# Mutating a nanobody against a Pirellulales protein

The target is a carboxypeptidase regulatory-like domain-containing protein from Pirellulales, or possibly one domain of it. The nanobody's site spans strands, loops and helical residues.

Target sequence: MRFQIALQLALLAALTSLGCGGSGPTLAPVTGKVLLDGKPLATGQVLTQPTAGRGANGSIQSDGTFTLSSGREPGAMVGTHQVAVVAYEGSGSTSPEAPQGKLLVPQRYTSTENSGLTIEVSSGENTPTLELTSAK

Starting nanobody: QVQLQESGGGLVQAGGSLRLSCAASGTYLFYPYMGWYRQAPGKERELVAGINILGGTNYADSVKSRFTISRDNAKNTVYLQMNSLKPEDTAVYYCAASKGADRNMDYWGQGTQVTVSS

Predicted complex (target, then binder):
Amino acid sequence: MRFQIALQLALLAALTSLGCGGSGPTLAPVTGKVLLDGKPLATGQVLTQPTAGRGANGSIQSDGTFTLSSGREPGAMVGTHQVAVVAYEGSGSTSPEAPQGKLLVPQRYTSTENSGLTIEVSSGENTPTLELTSAK
Amino acid sequence: QVQLQESGGGLVQAGGSLRLSCAASGTYLFYPYMGWYRQAPGKERELVAGINILGGTNYADSVKSRFTISRDNAKNTVYLQMNSLKPEDTAVYYCAASKGADRNMDYWGQGTQVTVSS
């Protein structure tokens, strides 16, 4: 009884000892927020491109929050990312043939090269705020 | 630099189907807008179908209901399912991508020939 319990606890501890298995790009969690003119942007996508390697994306929730993934893997590569934000009117439509609505953000924000937005992704938790403005 | 590689073109009889694929390679970018254009001999290049990063689509009237554009953002790949093909669909089909949300395309593939025989 006691040896079996101790062995099971050791196996569980070994399984929770997360040092094994992971090789791949260094990703860190990113859960951020998008504001437009100080108000949460309630829809859209955040797109990121690091200096080298895989970009990330995340859907913007109704409260303006987003969580980044790199492909199917949670998180974004550690380093500096240029950022784009793309949001359209009616992007919550359930029809796959629904017409594309107007941009909800200035066009400059829709390109990582033109937006002027960046995220610095560090190891550990990342909670950036992206502040967009309609101003010229 | 970005490279767009089309595949899936060829010869097909009228009423048939083809599926085009376009894979983006090089720098790992998400494109806010991607699309398919076509150019028949002696004609101007025209938009066939476009798709934004959110899955919103637009189609030329001549292909609406027969063609379906889709994308897999994880693979940086866009597809064109072409059904009920007609001889007037014969053209070189080009994949294109924009760095922004507008339809001013920044990157073009080399094209794939689609030939629809009667």
């Amino acid at each position: 009884m006691r040896f079996q319990i101790a062995l099971q606890l050791a196996l569980l501890a070994a399984l929770t000892s997360l040092g094994c298995g992971g090789s791949g790009p260094t990703l860190a969690p990113v859960t951020g927020k998008v504001l437009l003119d100080g108000k949460p942007l309630a829809t859209g996508q955040v797109l990121t491109q690091p200096t080298a390697g895989r970009g990330a994306n995340g859907s913007i929730q109704s409260d303006g929050t987003f969580t980044l993934s790199s492909g199917r893997e949670p998180g974004a590569m550690v380093g500096t990312h240029q950022v784009a934000v793309v949001a359209y009117e009616g992007s919550g439509s359930t029809s796959p043939e629904a017409p594309q609505g107007k941009l909800l953000v200035p066009q400059r924000y829709t390109s990582t090269e033109n937006s002027g937005l960046t995220i610095e992704v560090s190891s550990g938790e990342n909670t950036p705020t992206l502040e967009l403005t309609s101003a010229k | 630099q970005v490279q767009l590689q089309e595949s899936g073109g060829g010869l097909v009889q009228a009423g048939g189907s083809l599926r085009l694929s376009c894979a983006a390679s090089g720098t790992y970018l998400f494109y806010p807008y991607m699309g398919w254009y076509r150019q028949a001999p002696g004609k101007e290049r025209e938009l066939v179908a476009g798709i934004n990063i959110l899955g919103g689509t637009n189609y030329a009237d001549s292909v609406k209901s027969r063609f379906t554009i889709s994308r897999d953002n994880a693979k940086n790949t866009v597809y064109l399912q072409m059904n009920s093909l007609k001889p007037e669909d014969t053209a070189v089909y080009y994949c294109a991508a924009s760095k922004g949300a507008d339809r001013n395309m920044d990157y073009w593939g080399q094209g794939t020939q689609v030939t629809v025989s009667s």

All structures and binding outcomes here are computed rather than measured. Numbering runs sequentially along each chain, not by an antibody scheme. Each variant is made from, and compared with, the best design so far.

## 1. G100→H

Q: What does G100→H do in the nanobody's CDR3?

A: The variant is predicted to bind worse. Glycine only grazes target T110 and S111, and histidine yields no reliable pose, perhaps because its ring lacks room.

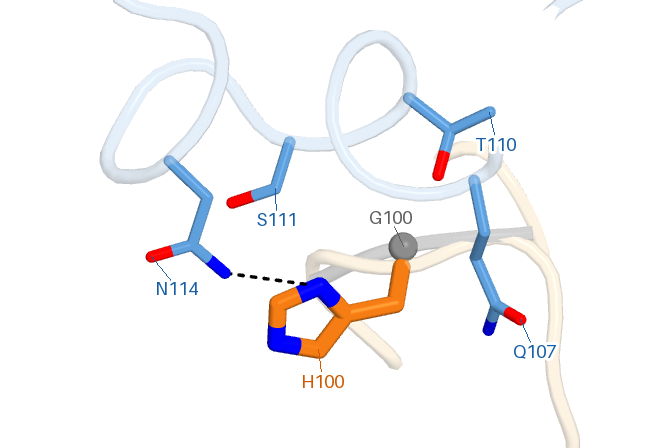
G100→H with target Q107, T110, S111 and N114, showing the old side chain in gray, the new in orange and target residues in blue. The close-ups each come from a single predicted structure, whose polar contacts are dashed; the discussion ignores those that don't recur across predictions.

## 2. A101→T

Q: How does A101→T fare in CDR3?

A: It underperforms in silico. Alanine rests against target L103 and T110 while its backbone hydrogen-bonds to target Y88 and T110. Threonine leaves the pose uncertain, suggesting a tight fit.

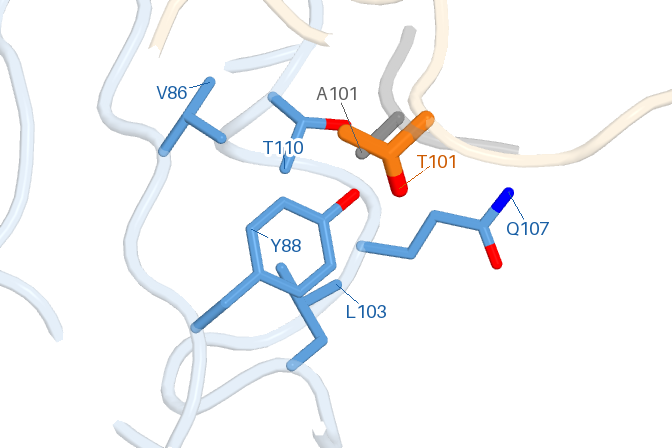
A101→T with target Y88, L103 and T110.

## 3. P32→Y and A101→V

Q: What follows from pairing P32→Y in CDR1 with A101→V in CDR3?

A: The predicted effect is negative. Proline sits against target V86, and alanine against target L103 and T110. With both enlarged, no dependable complex emerges, and neither mutation can be blamed alone.

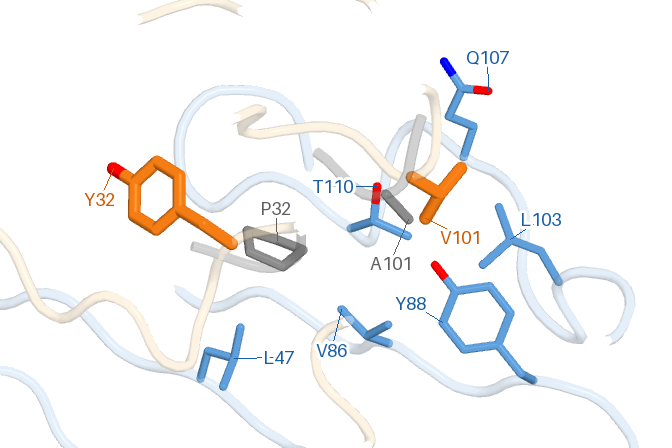
P32→Y and A101→V overlaid on the earlier pose, with target V86, L103 and T110.

## 4. Y28→F and N52→D

Q: What about Y28→F in CDR1 with N52→D in CDR2?

A: The pair is expected to reduce affinity. Y28 leans on target R54 and hydrogen-bonds through its backbone to target Q49. N52 contacts target Y88 and hydrogen-bonds to target Q100. The variant cannot be placed reliably. Losing asparagine's hydrogen-bond donor may matter, but the mutations are not tested separately.

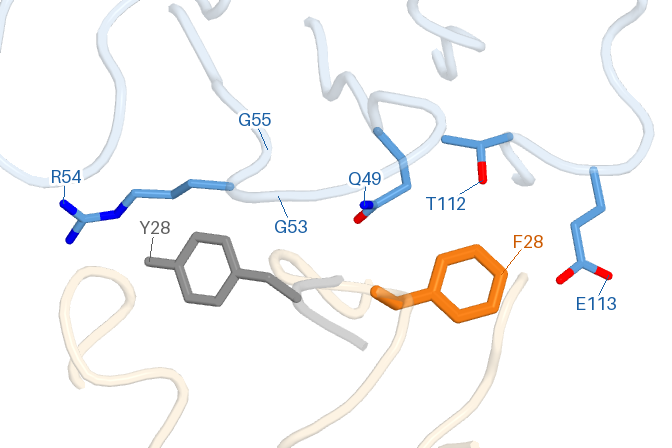
Y28→F overlaid on the earlier pose, with target Q49 and R54.

## 5. Y59→K

Q: How does Y59→K in CDR2 perform?

A: It is predicted to improve binding and is carried forward. Tyrosine has no consistent partner, whereas lysine forms a salt bridge with target E97. Pairing opposite charges at this target loop probably explains the gain.

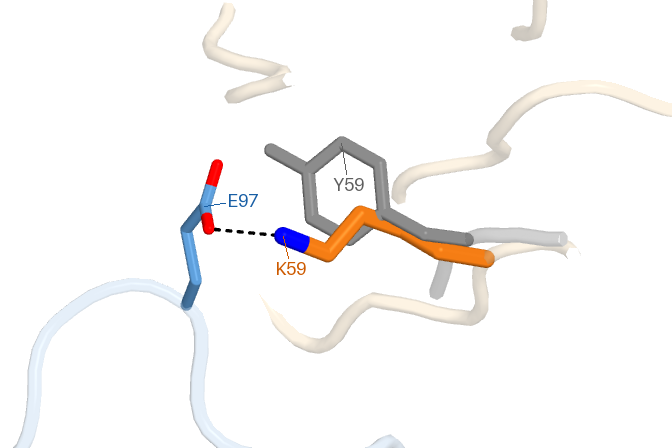
Y59→K with target E97.

## 6. G100→D

Q: What happens with G100→D in CDR3?

A: The variant underperforms in silico. Aspartate presses against target T110 and S111, which glycine merely skims. Elsewhere, nanobody I53, T57 and A74 gain contacts with target Q45, P96 and R72, respectively. These additions do not explain the loss. Since histidine also loses here, glycine's small size or backbone freedom may matter.

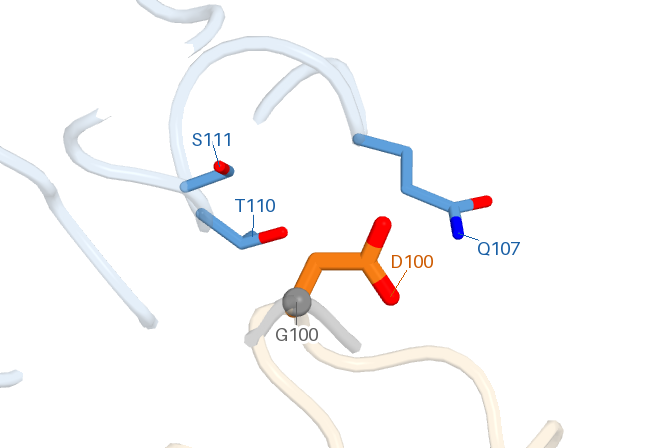
G100→D with target Q107, T110 and S111.

## 7. D102→G

Q: What is the effect of D102→G in CDR3?

A: It is expected to enhance affinity and is kept. Aspartate lies against target Q107, which glycine hardly reaches. Reduced contact does not explain the gain, though the loop may benefit from flexibility or from shedding a charge.

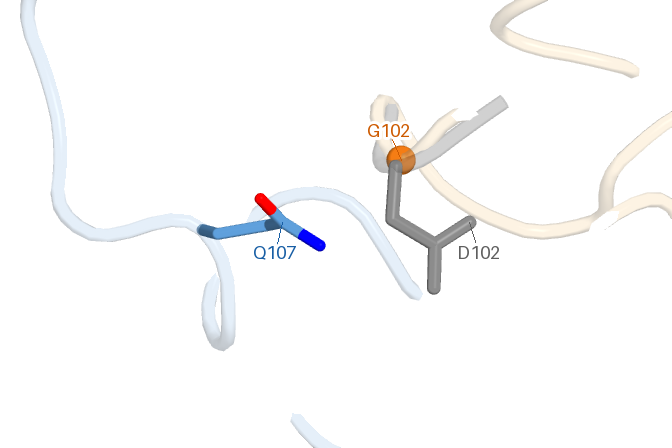
D102→G with target Q107.

## 8. L29→I and Y31→F

Q: How do L29→I and Y31→F fare together in CDR1?

A: The variant is predicted to bind far better, and both mutations stay. Position 29 brushes target Q49 before and after, and neither residue at 31 makes lasting target contact. Moving a branch and removing a hydroxyl might settle the loop, but the contacts offer no explanation, and neither mutation earns sole credit.

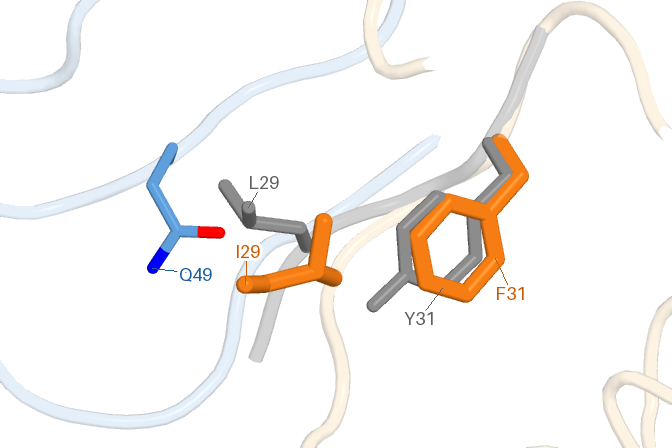
L29→I and Y31→F with target Q49.

## 9. R103→Y

Q: What does R103→Y do in CDR3?

A: It is predicted to impair binding severely. Arginine scarcely meets target Q100, while tyrosine hydrogen-bonds to it. That bond cannot account for the decline; arginine's charge or its influence on loop shape may count for more.

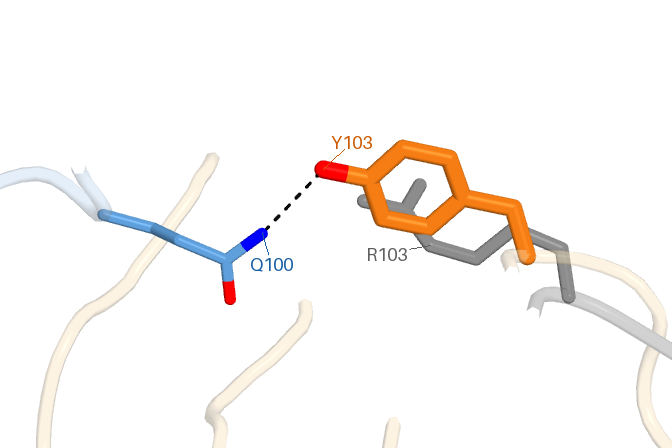
R103→Y with target Q100.

## 10. G55→H

Q: How does the nanobody respond to G55→H in CDR2?

A: Predicted binding is about the same, so glycine stays. Glycine grazes target A98, and histidine grazes target P96 and A98. The ring apparently engages too little to matter.

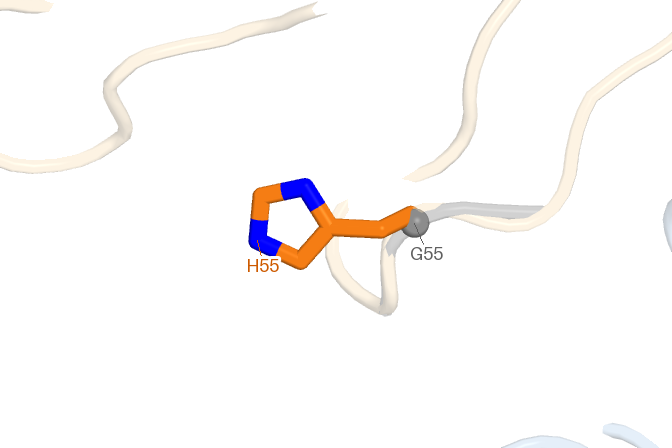
G55→H, with no target residue close enough to draw.

## 11. L54→A

Q: What comes of L54→A in CDR2?

A: The predicted effect is strongly negative. Leucine nestles against target Q45 and S91, while alanine gives no trustworthy pose. A methyl group probably cannot fill the same space.

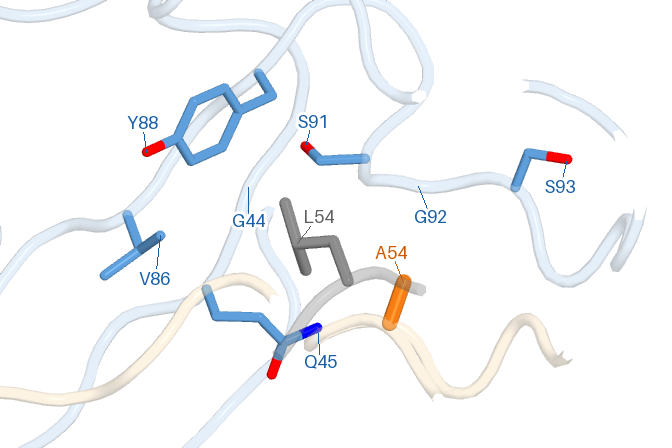
L54→A with target Q45, Y88 and S91.

## 12. L54→F

Q: And L54→F at the same position?

A: This variant is predicted to bind far worse. Leucine's fit against target Q45 and S91 again gives way to an uncertain pose. With smaller and larger hydrophobic residues both losing, shape seems to matter.

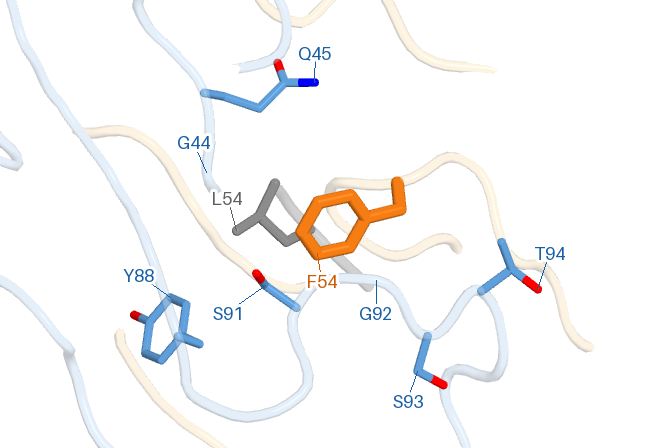
L54→F with target Q45, Y88 and S91.

## 13. Y28→W

Q: How does Y28→W perform in CDR1?

A: It roughly ties in silico, and tyrosine is retained. Either ring lies against target R54, suggesting that both offer the arginine a suitable aromatic surface.

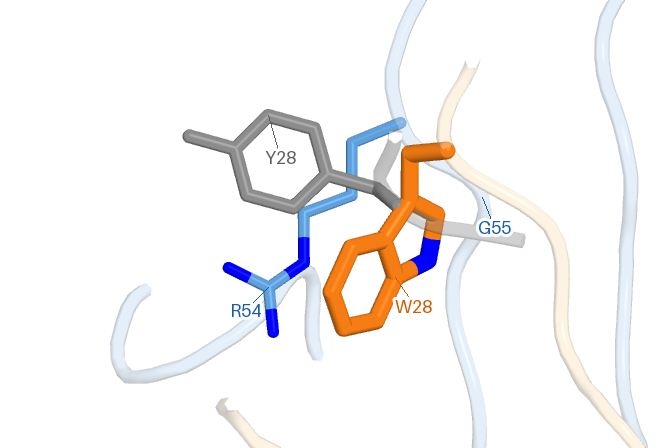
Y28→W with target R54 and G55.

## 14. A101→S

Q: What happens with A101→S in CDR3?

A: It is expected to reduce affinity sharply. Alanine holds target T110 through packing and a backbone hydrogen bond, but serine produces no convincing pose. Together with the threonine and valine variants, this suggests a spot suited to nothing beyond a methyl group.

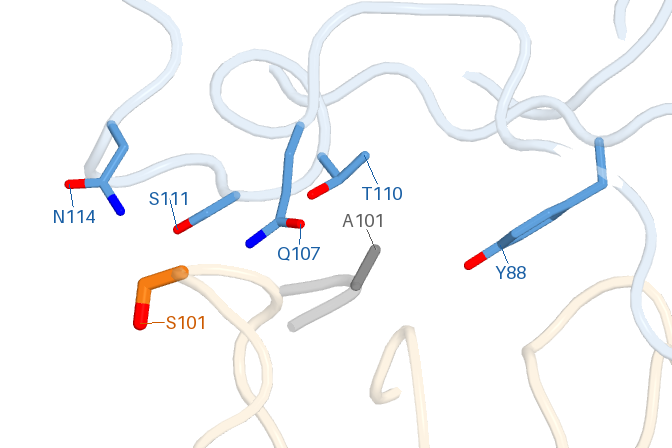
A101→S overlaid on the earlier pose, with target Y88, Q107 and T110.

## 15. G56→R

Q: What is the effect of G56→R in CDR2?

A: It underperforms by a wide margin in silico. Glycine skims target A98, P99 and Q100. Arginine lies against target Y88 and Q100 and hydrogen-bonds to the backbone of target E89 and G90. The pose shifts: nanobody Y28, Y33 and I53 gain contacts, but T57 loses its backbone-to-backbone hydrogen bond with target Q100. That disruption may outweigh the additions.

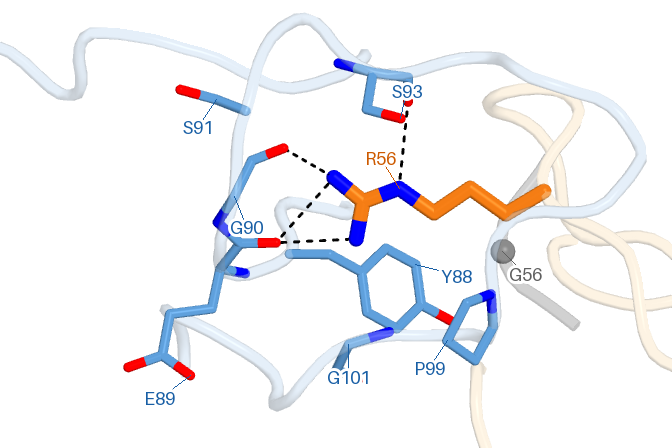
G56→R with target Y88, E89 and G90.

## What this target wants

The best design overall carries L29→I, Y31→F, Y59→K and D102→G. It is predicted to bind far better than the start, with a confidently modelled interface.

Final nanobody: QVQLQESGGGLVQAGGSLRLSCAASGTYIFFPYMGWYRQAPGKERELVAGINILGGTNKADSVKSRFTISRDNAKNTVYLQMNSLKPEDTAVYYCAASKGAGRNMDYWGQGTQVTVSS

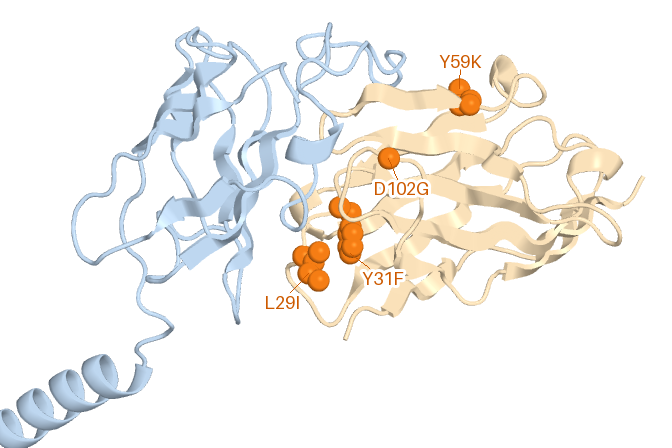
The final complex, with the target pale blue, the nanobody pale orange and side chains that differ from the start as orange spheres.

The predictions favor hydrophobic side chains over the target's strands: nanobody F30 against target L47 and G55 to N57, P32 against target V86, and I53 against target L47 and V86. Leucine at nanobody position 54 suits target Q45 and S91, and tyrosine or tryptophan at 28 suits target R54.

They also favor complementary polar groups. Nanobody K59 and K99 pair with target E97 and E113, respectively, N52 hydrogen-bonds to target Q100, and T57 to the backbone of target E97, A98 and Q100. Framework residues T68 and I69 also meet target E97.

Elsewhere in the nanobody, the predictions prefer alanine at 101 against target T110, glycine at 56, 100 and 102, and I29 together with F31. They disfavor resizing L54, enlarging G56, G100 or A101, and trading R103 for tyrosine, even where the replacement adds contacts.